# Editing a minibinder against a Sulfolobaceae nucleotide-binding domain protein

An exposed strand flanked by loops poses a mixed chemical problem. Its backbone needs hydrogen-bond partners, nearby aromatic side chains favor burial, and its lysines and arginines need water or a countercharge. A binder must reconcile these demands on one surface.

The target here is a CobQ/CobB/MinD/ParA nucleotide binding domain-containing protein from Sulfolobaceae, and the binder has 91 residues. All complexes are predicted, and each effect on binding is computed from the modelled interface rather than measured.

Target sequence: MLRLRFKSLKKRNIIIMLGINIISLKGGIGKSFIAFQLAKKLSKNRNVVIIDRSLSRTLSNYFNIKDEFPNGDYKKDIDNIPLVNLGCSRNFLSLDIGKIVEEYRKYKDYDVIIVDNPPLFSDECFEKNLIAWINAFNEYSYKAIPILAPPDEIIDYTMRLMLPINDFLSDLIQKNLGFKSTRLFNPLAIIVNEVTASYQINFENIRKYFRDTLIITIPFDKKILLNPYNVDIKELDPLVEYLSTLI

Starting binder: MTIEEIAEDFDELKKDSKPGDKLLVNNYFGTPREDGSILILKKVFSEESGEYELEAYEYDEDGNLKEVDIDELELSEAEEEVAEEAAKNNL

In the starting model, binder K22, L24 and N26 form backbone hydrogen bonds with the target strand at K180 and T182. The side chain of binder L24 rests against target Y140, S181 and L184, while binder D9 forms a salt bridge with target R183. Each trial edits the running best, which is initially this design.

## Trial 1: E53M

E53M is predicted to improve binding. In the binder's fourth strand, the glutamate grazes target K10, whereas the methionine brushes target F6. Binder A87 also gains contact with that phenylalanine, although binder K22 loses its backbone bond to target K180. A nonpolar residue may suit this aromatic neighborhood, but such light contacts explain little. E53M is carried forward.

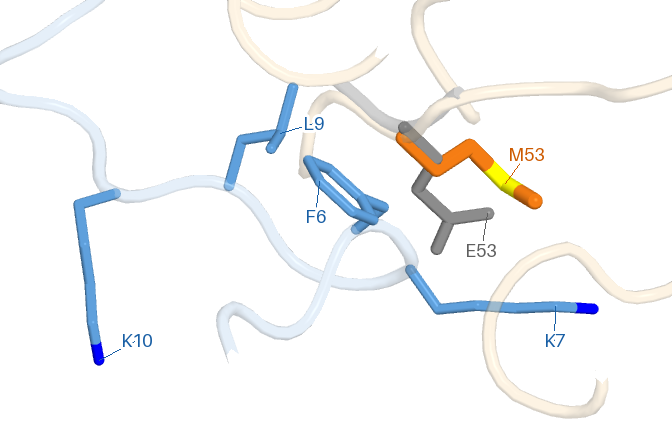
E53M, with the old side chain in gray, the new one in orange, and target F6, K7, L9 and K10 in blue. Here and below, any dashes link polar atoms that lie close in one sampled model; the text follows the consensus of the predictions, so the two can differ.

## Trial 2: V25N+N90V

V25N+N90V is predicted to impair binding severely. In the binder's first strand, position 25 keeps contact with target T182 but loses target R183. In the terminal loop, binder N90 hydrogen-bonds to the backbone of target F137 and N138; valine gives up these bonds and lies against target I14.

Binder N26 also loses its backbone bond to target T182. Asparagine favors strands less than valine does, so either edit could disturb a backbone attachment. Neither is kept.

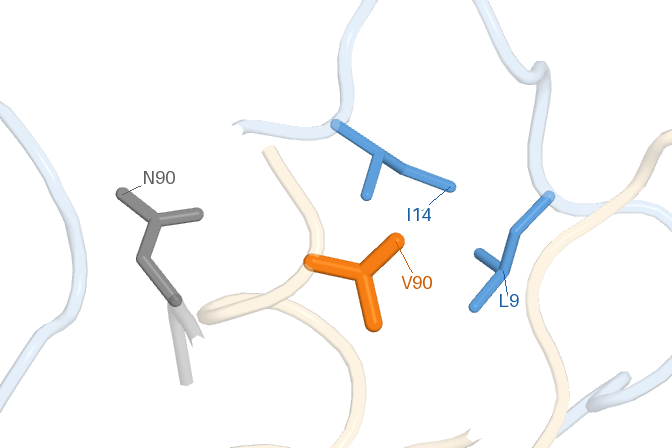
N90V beside target L9 and I14, with the old binder superimposed on the new pose.

## Trial 3: N26E+D69N

With N26E+D69N, predicted binding is greatly impaired. Just beyond the binder's first strand, E26 retains the backbone pairing with target T182 but lacks the asparagine's hydrogen bond to the backbone of target R183. Binder loop position 69 has no lasting contact in either form.

The pose shifts, and binder N90 and L91 lose bonds to target N138 and K143. N26E seems the likelier cause, though it is not tested alone. The running best stands.

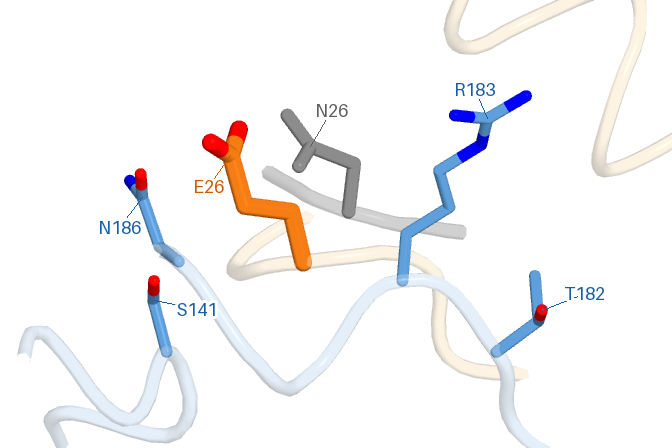
N26E with target S141, T182, R183 and N186.

## Trial 4: D21E+E85I

D21E+E85I leaves predicted binding about the same. In the first strand, binder D21 has no stable partner, while the longer glutamate forms a salt bridge with target K180. In the second helix, binder E85 only skims target Y140, while isoleucine settles against target F179. Binder L13 and I70 lose contacts with target K180 and F6, respectively, so gains and losses may cancel. The pair is not adopted.

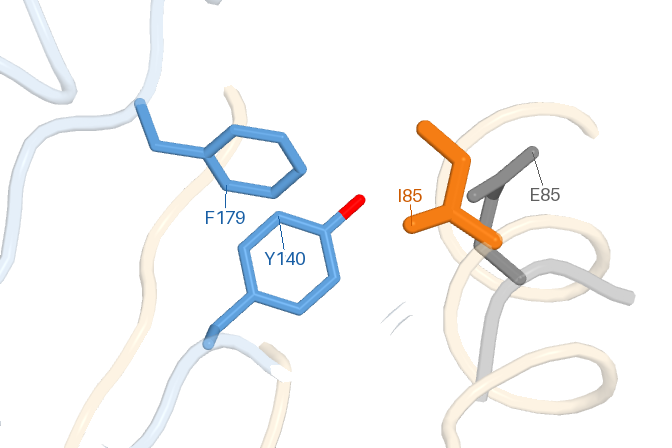
E85I with target Y140 and F179.

## Trial 5: L13D+K43M

L13D+K43M is predicted to impair binding sharply. In the first helix, binder L13 lies against target K180 and S181; aspartate instead hydrogen-bonds to target T182. In the third strand, binder position 43 trades a glancing contact with target N13 for packing against target I14.

The binder shifts, and its L24 loses target L184. Placing a charge where leucine provided packing is a plausible cost, but the two edits cannot be separated. Both are discarded.

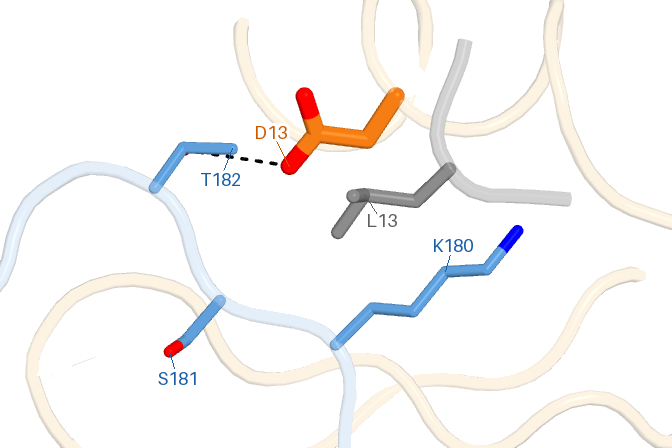
L13D with target K180, S181 and T182.

## Trial 6: D21E

On its own, D21E is predicted to impair binding. The glutamate again forms a salt bridge with target K180 that the aspartate lacks, so the contacts do not explain the loss. An added ion pair is no guarantee of a gain, since both charges must shed some water. Comparison with trial 4 suggests that E85I offsets this penalty there. D21E is dropped.

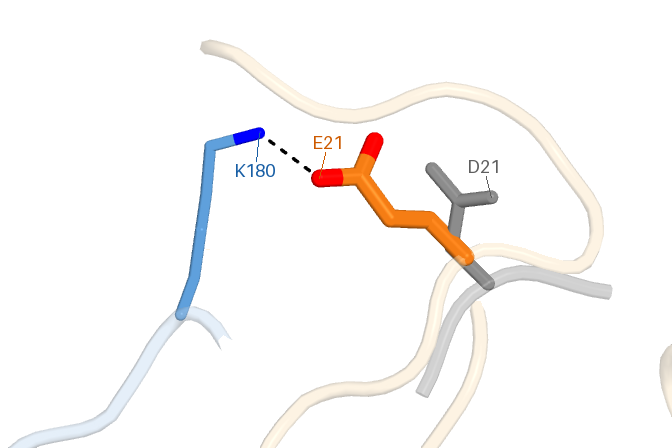
D21E with target K180.

## Trial 7: D16S+E85I

Predicted binding improves with D16S+E85I. Binder I85 contacts both Y140 and F179 of the target, where glutamate scarcely reaches the tyrosine. In the first helix, binder position 16 goes from a faint contact with target K180 to a backbone hydrogen bond. Binder D21 gains a salt bridge to that lysine, and binder K22 recovers its backbone pairing.

Isoleucine probably suits the two aromatic rings, in keeping with trials 4 and 6, although serine may contribute. Both edits join E53M in the running best.

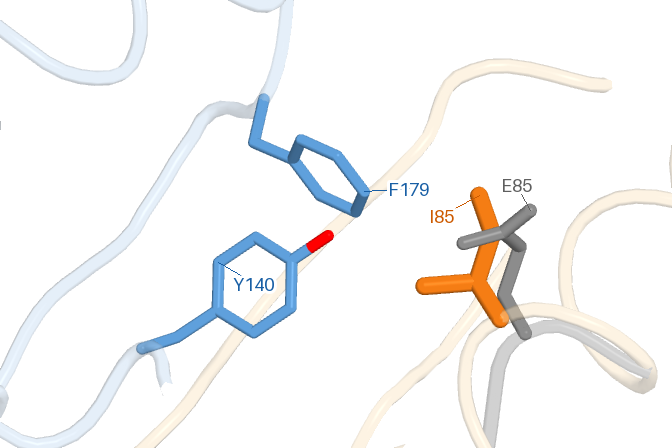
E85I beside target Y140 and F179.

## Trial 8: L24N+V25L

L24N+V25L is predicted to impair binding drastically. Before the edits, binder L24 pairs with the backbone of target K180 and T182 and fits against target Y140, S181 and L184, while binder V25 touches target T182. Afterward, the model cannot place the binder reliably, so no new contacts can be read. Losing a hydrophobic anchor in the paired strand is a reasonable explanation, though V25L may share responsibility. Neither edit is retained.

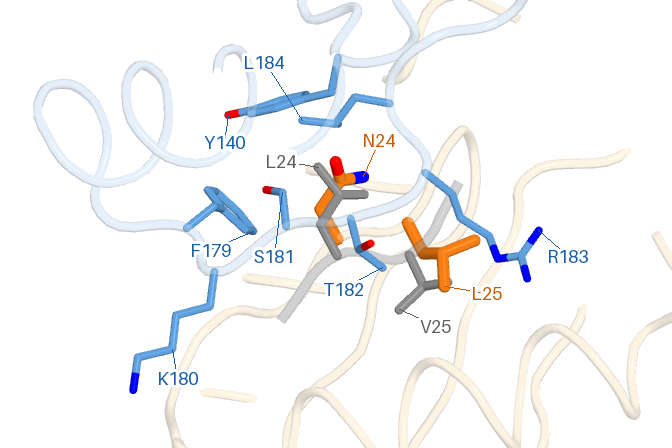
L24N+V25L with target Y140 and F179 through L184.

## Trial 9: L24M+D71E

Predicted binding is essentially unchanged by L24M+D71E. Binder M24 preserves the leucine's packing and backbone bonds and also reaches target F179. In a binder loop, position 71 loses its backbone hydrogen bond to target R3. Position 24 appears to tolerate another hydrophobic side chain of similar size, although the edits could mask each other. The running best stays as it is.

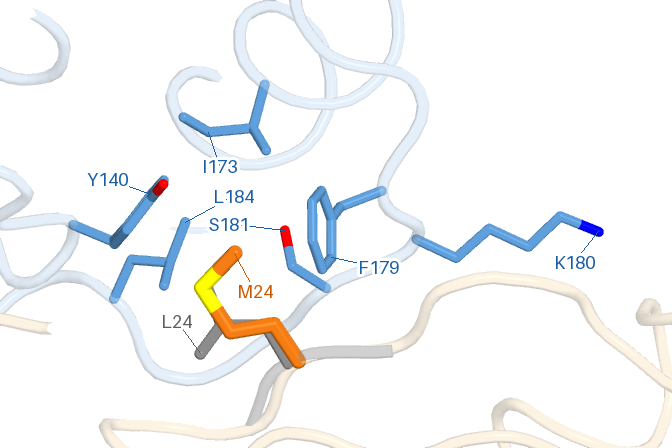
L24M with target Y140, I173, F179, K180, S181 and L184.

## Trial 10: E77D

E77D is predicted to impair binding. Neither acid at this position in the binder's second helix makes a persistent target contact, and a new contact between binder V25 and target R183 does not account for the result. Aspartate's lower helix propensity may be the cause. Glutamate stays.

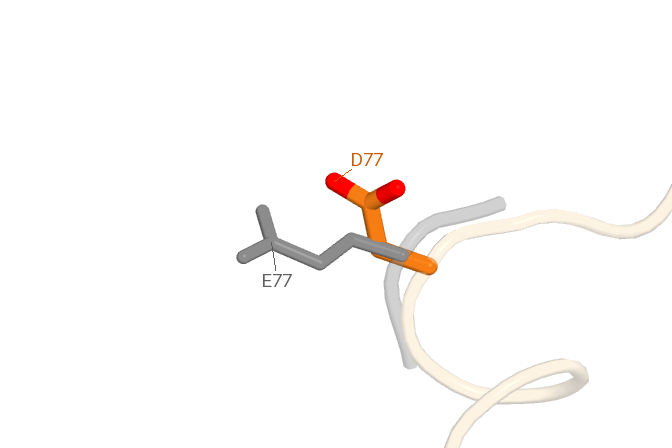
E77D, with no target residue near enough to be drawn.

## Trial 11: M1Q+N89M

M1Q+N89M impairs predicted binding. At the binder's N-terminus, glutamine contacts target R183 as methionine does. Near the other end, binder N89 lightly touches target N138, E139 and Y140, whereas M89 leans on the tyrosine.

Meanwhile, binder I85 loses target Y140 and binder N90 loses target E139. The new methionine may displace useful packing, although a cost from M1Q cannot be excluded. The pair is set aside.

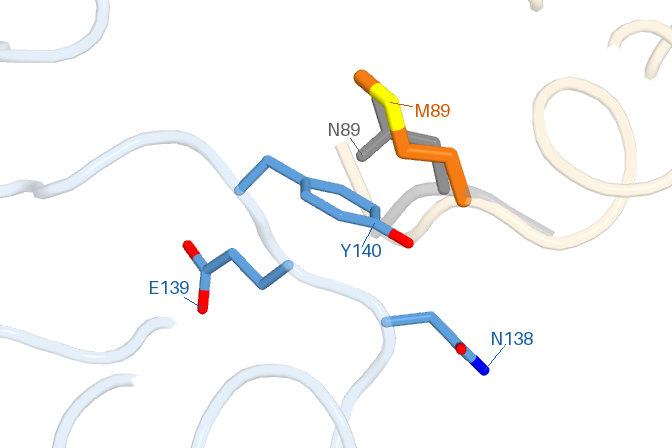
N89M with target N138, E139 and Y140.

## Trial 12: F45K+V82L

F45K+V82L is predicted to improve binding. Neither binder position, 45 in the third strand or 82 in the second helix, holds a target contact before or after.

The gains lie along the target's N-terminal segment: binder K43 meets target L9, binder E51 hydrogen-bonds to target S8, and binder Y52 pairs with the backbone of target L9. The effect is presumably indirect, perhaps through how the binder's sheet is presented, and cannot be assigned to one edit. Both enter the running best.

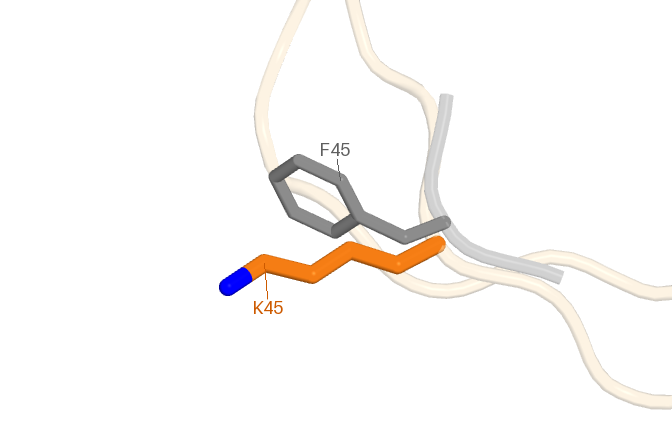
F45K, with no target residue close enough to show.

## Trial 13: N27D+L54V

For N27D+L54V, the prediction is greatly impaired binding. Binder loop residue N27 just reaches target S141. Aspartate adds hydrogen bonds to target Y140 and S141 and a salt bridge to target K143, but approaches the negative charge of target E139.

In the fourth strand, binder L54 pairs with the backbone of target F6 and packs against target F6 and L9. Valine retains none of this, and the binder adopts a different pose. Repulsion, lost packing or both may outweigh the new polar bonds. The edits are rejected.

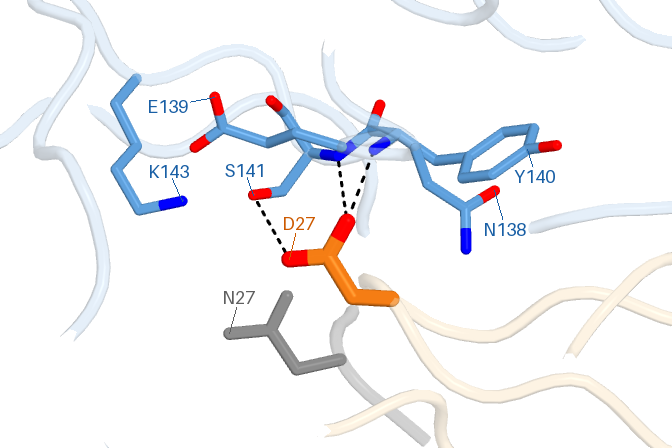
N27D with target N138, E139, Y140, S141 and K143.

## Trial 14: I70N

I70N is predicted to impair binding. Binder loop residue I70 rests against target F6 and K7, whereas asparagine only grazes target R5. Binder E51 and Y52 lose their hydrogen bonds to target S8 and L9, and binder M53 loses target K7. The isoleucine probably helps hold this target segment against the binder's sheet, and it is retained.

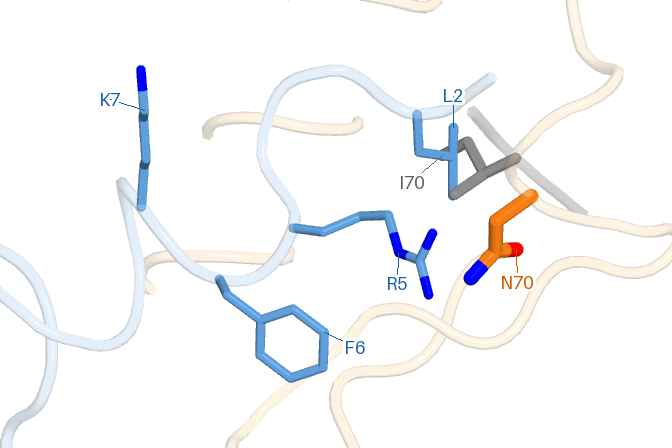
I70N with target L2, R5, F6 and K7.

## Trial 15: S17D

With S17D, predicted binding is impaired. The serine, in a binder loop, makes a marginal contact with target K180, and aspartate finds no steady partner despite its complementary charge. Binder I70 loses target K7 and binder D71 loses target F6, changes that the local contacts do not explain. The edit is not kept.

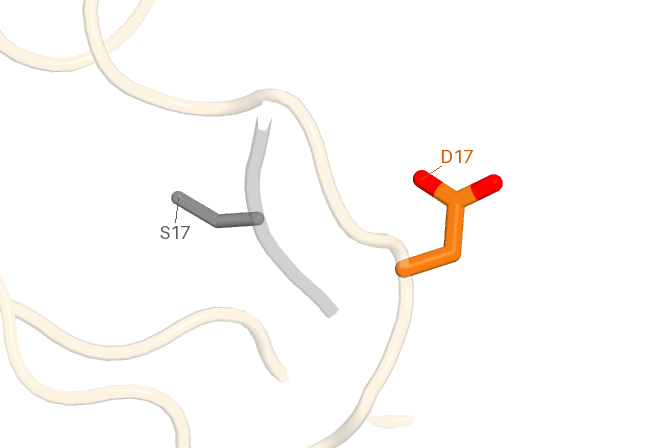
S17D, with the old binder superimposed on the new pose and no target residue near enough to be drawn.

## The resulting design

The overall best comes from trial 12 and carries D16S+F45K+E53M+V82L+E85I. It is predicted to bind far better than the starting design, and its interface is modelled with confidence.

Final binder: MTIEEIAEDFDELKKSSKPGDKLLVNNYFGTPREDGSILILKKVKSEESGEYMLEAYEYDEDGNLKEVDIDELELSEAEEELAEIAAKNNL

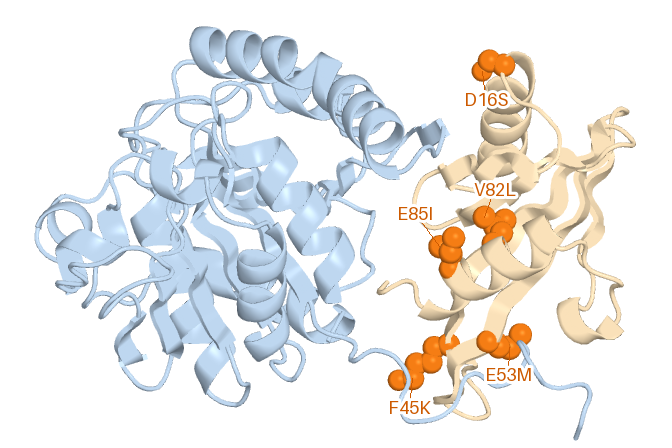
The final complex, with the target in pale blue, the binder in pale orange, and side chains that differ from the start as orange spheres.

## What this target wants from a binder

The predictions favor backbone pairing between binder positions 22, 24 and 26 and target K180 and T182. Beside this pairing, they favor leucine or methionine at binder 24 and isoleucine at binder 85 to cover target Y140 and F179. The best design also retains nonpolar binder L13 and V25, asparagines at binder 26 and 90, and aspartates at binder 9 and 21 opposite target R183 and K180.

The target's N-terminal segment provides a second attachment. Binder Y52 and L54 pair with its backbone, and nonpolar binder L54, I70, A83 and A87 surround target F6. Binder D71 hydrogen-bonds to the segment's backbone, while acidic binder E80 and E84 meet target R5.

The predictions disfavor asparagine at binder 70, glutamate at binder 21, and aspartate at binder 17 or 77. Paired edits also suggest, less conclusively, avoiding polar replacements at binder 13, 24 and 25, acids at binder 26 and 27, and valine at binder 54 or 90. Overall, the models favor preserving backbone pairing and the hydrophobic packing around it over adding isolated salt bridges.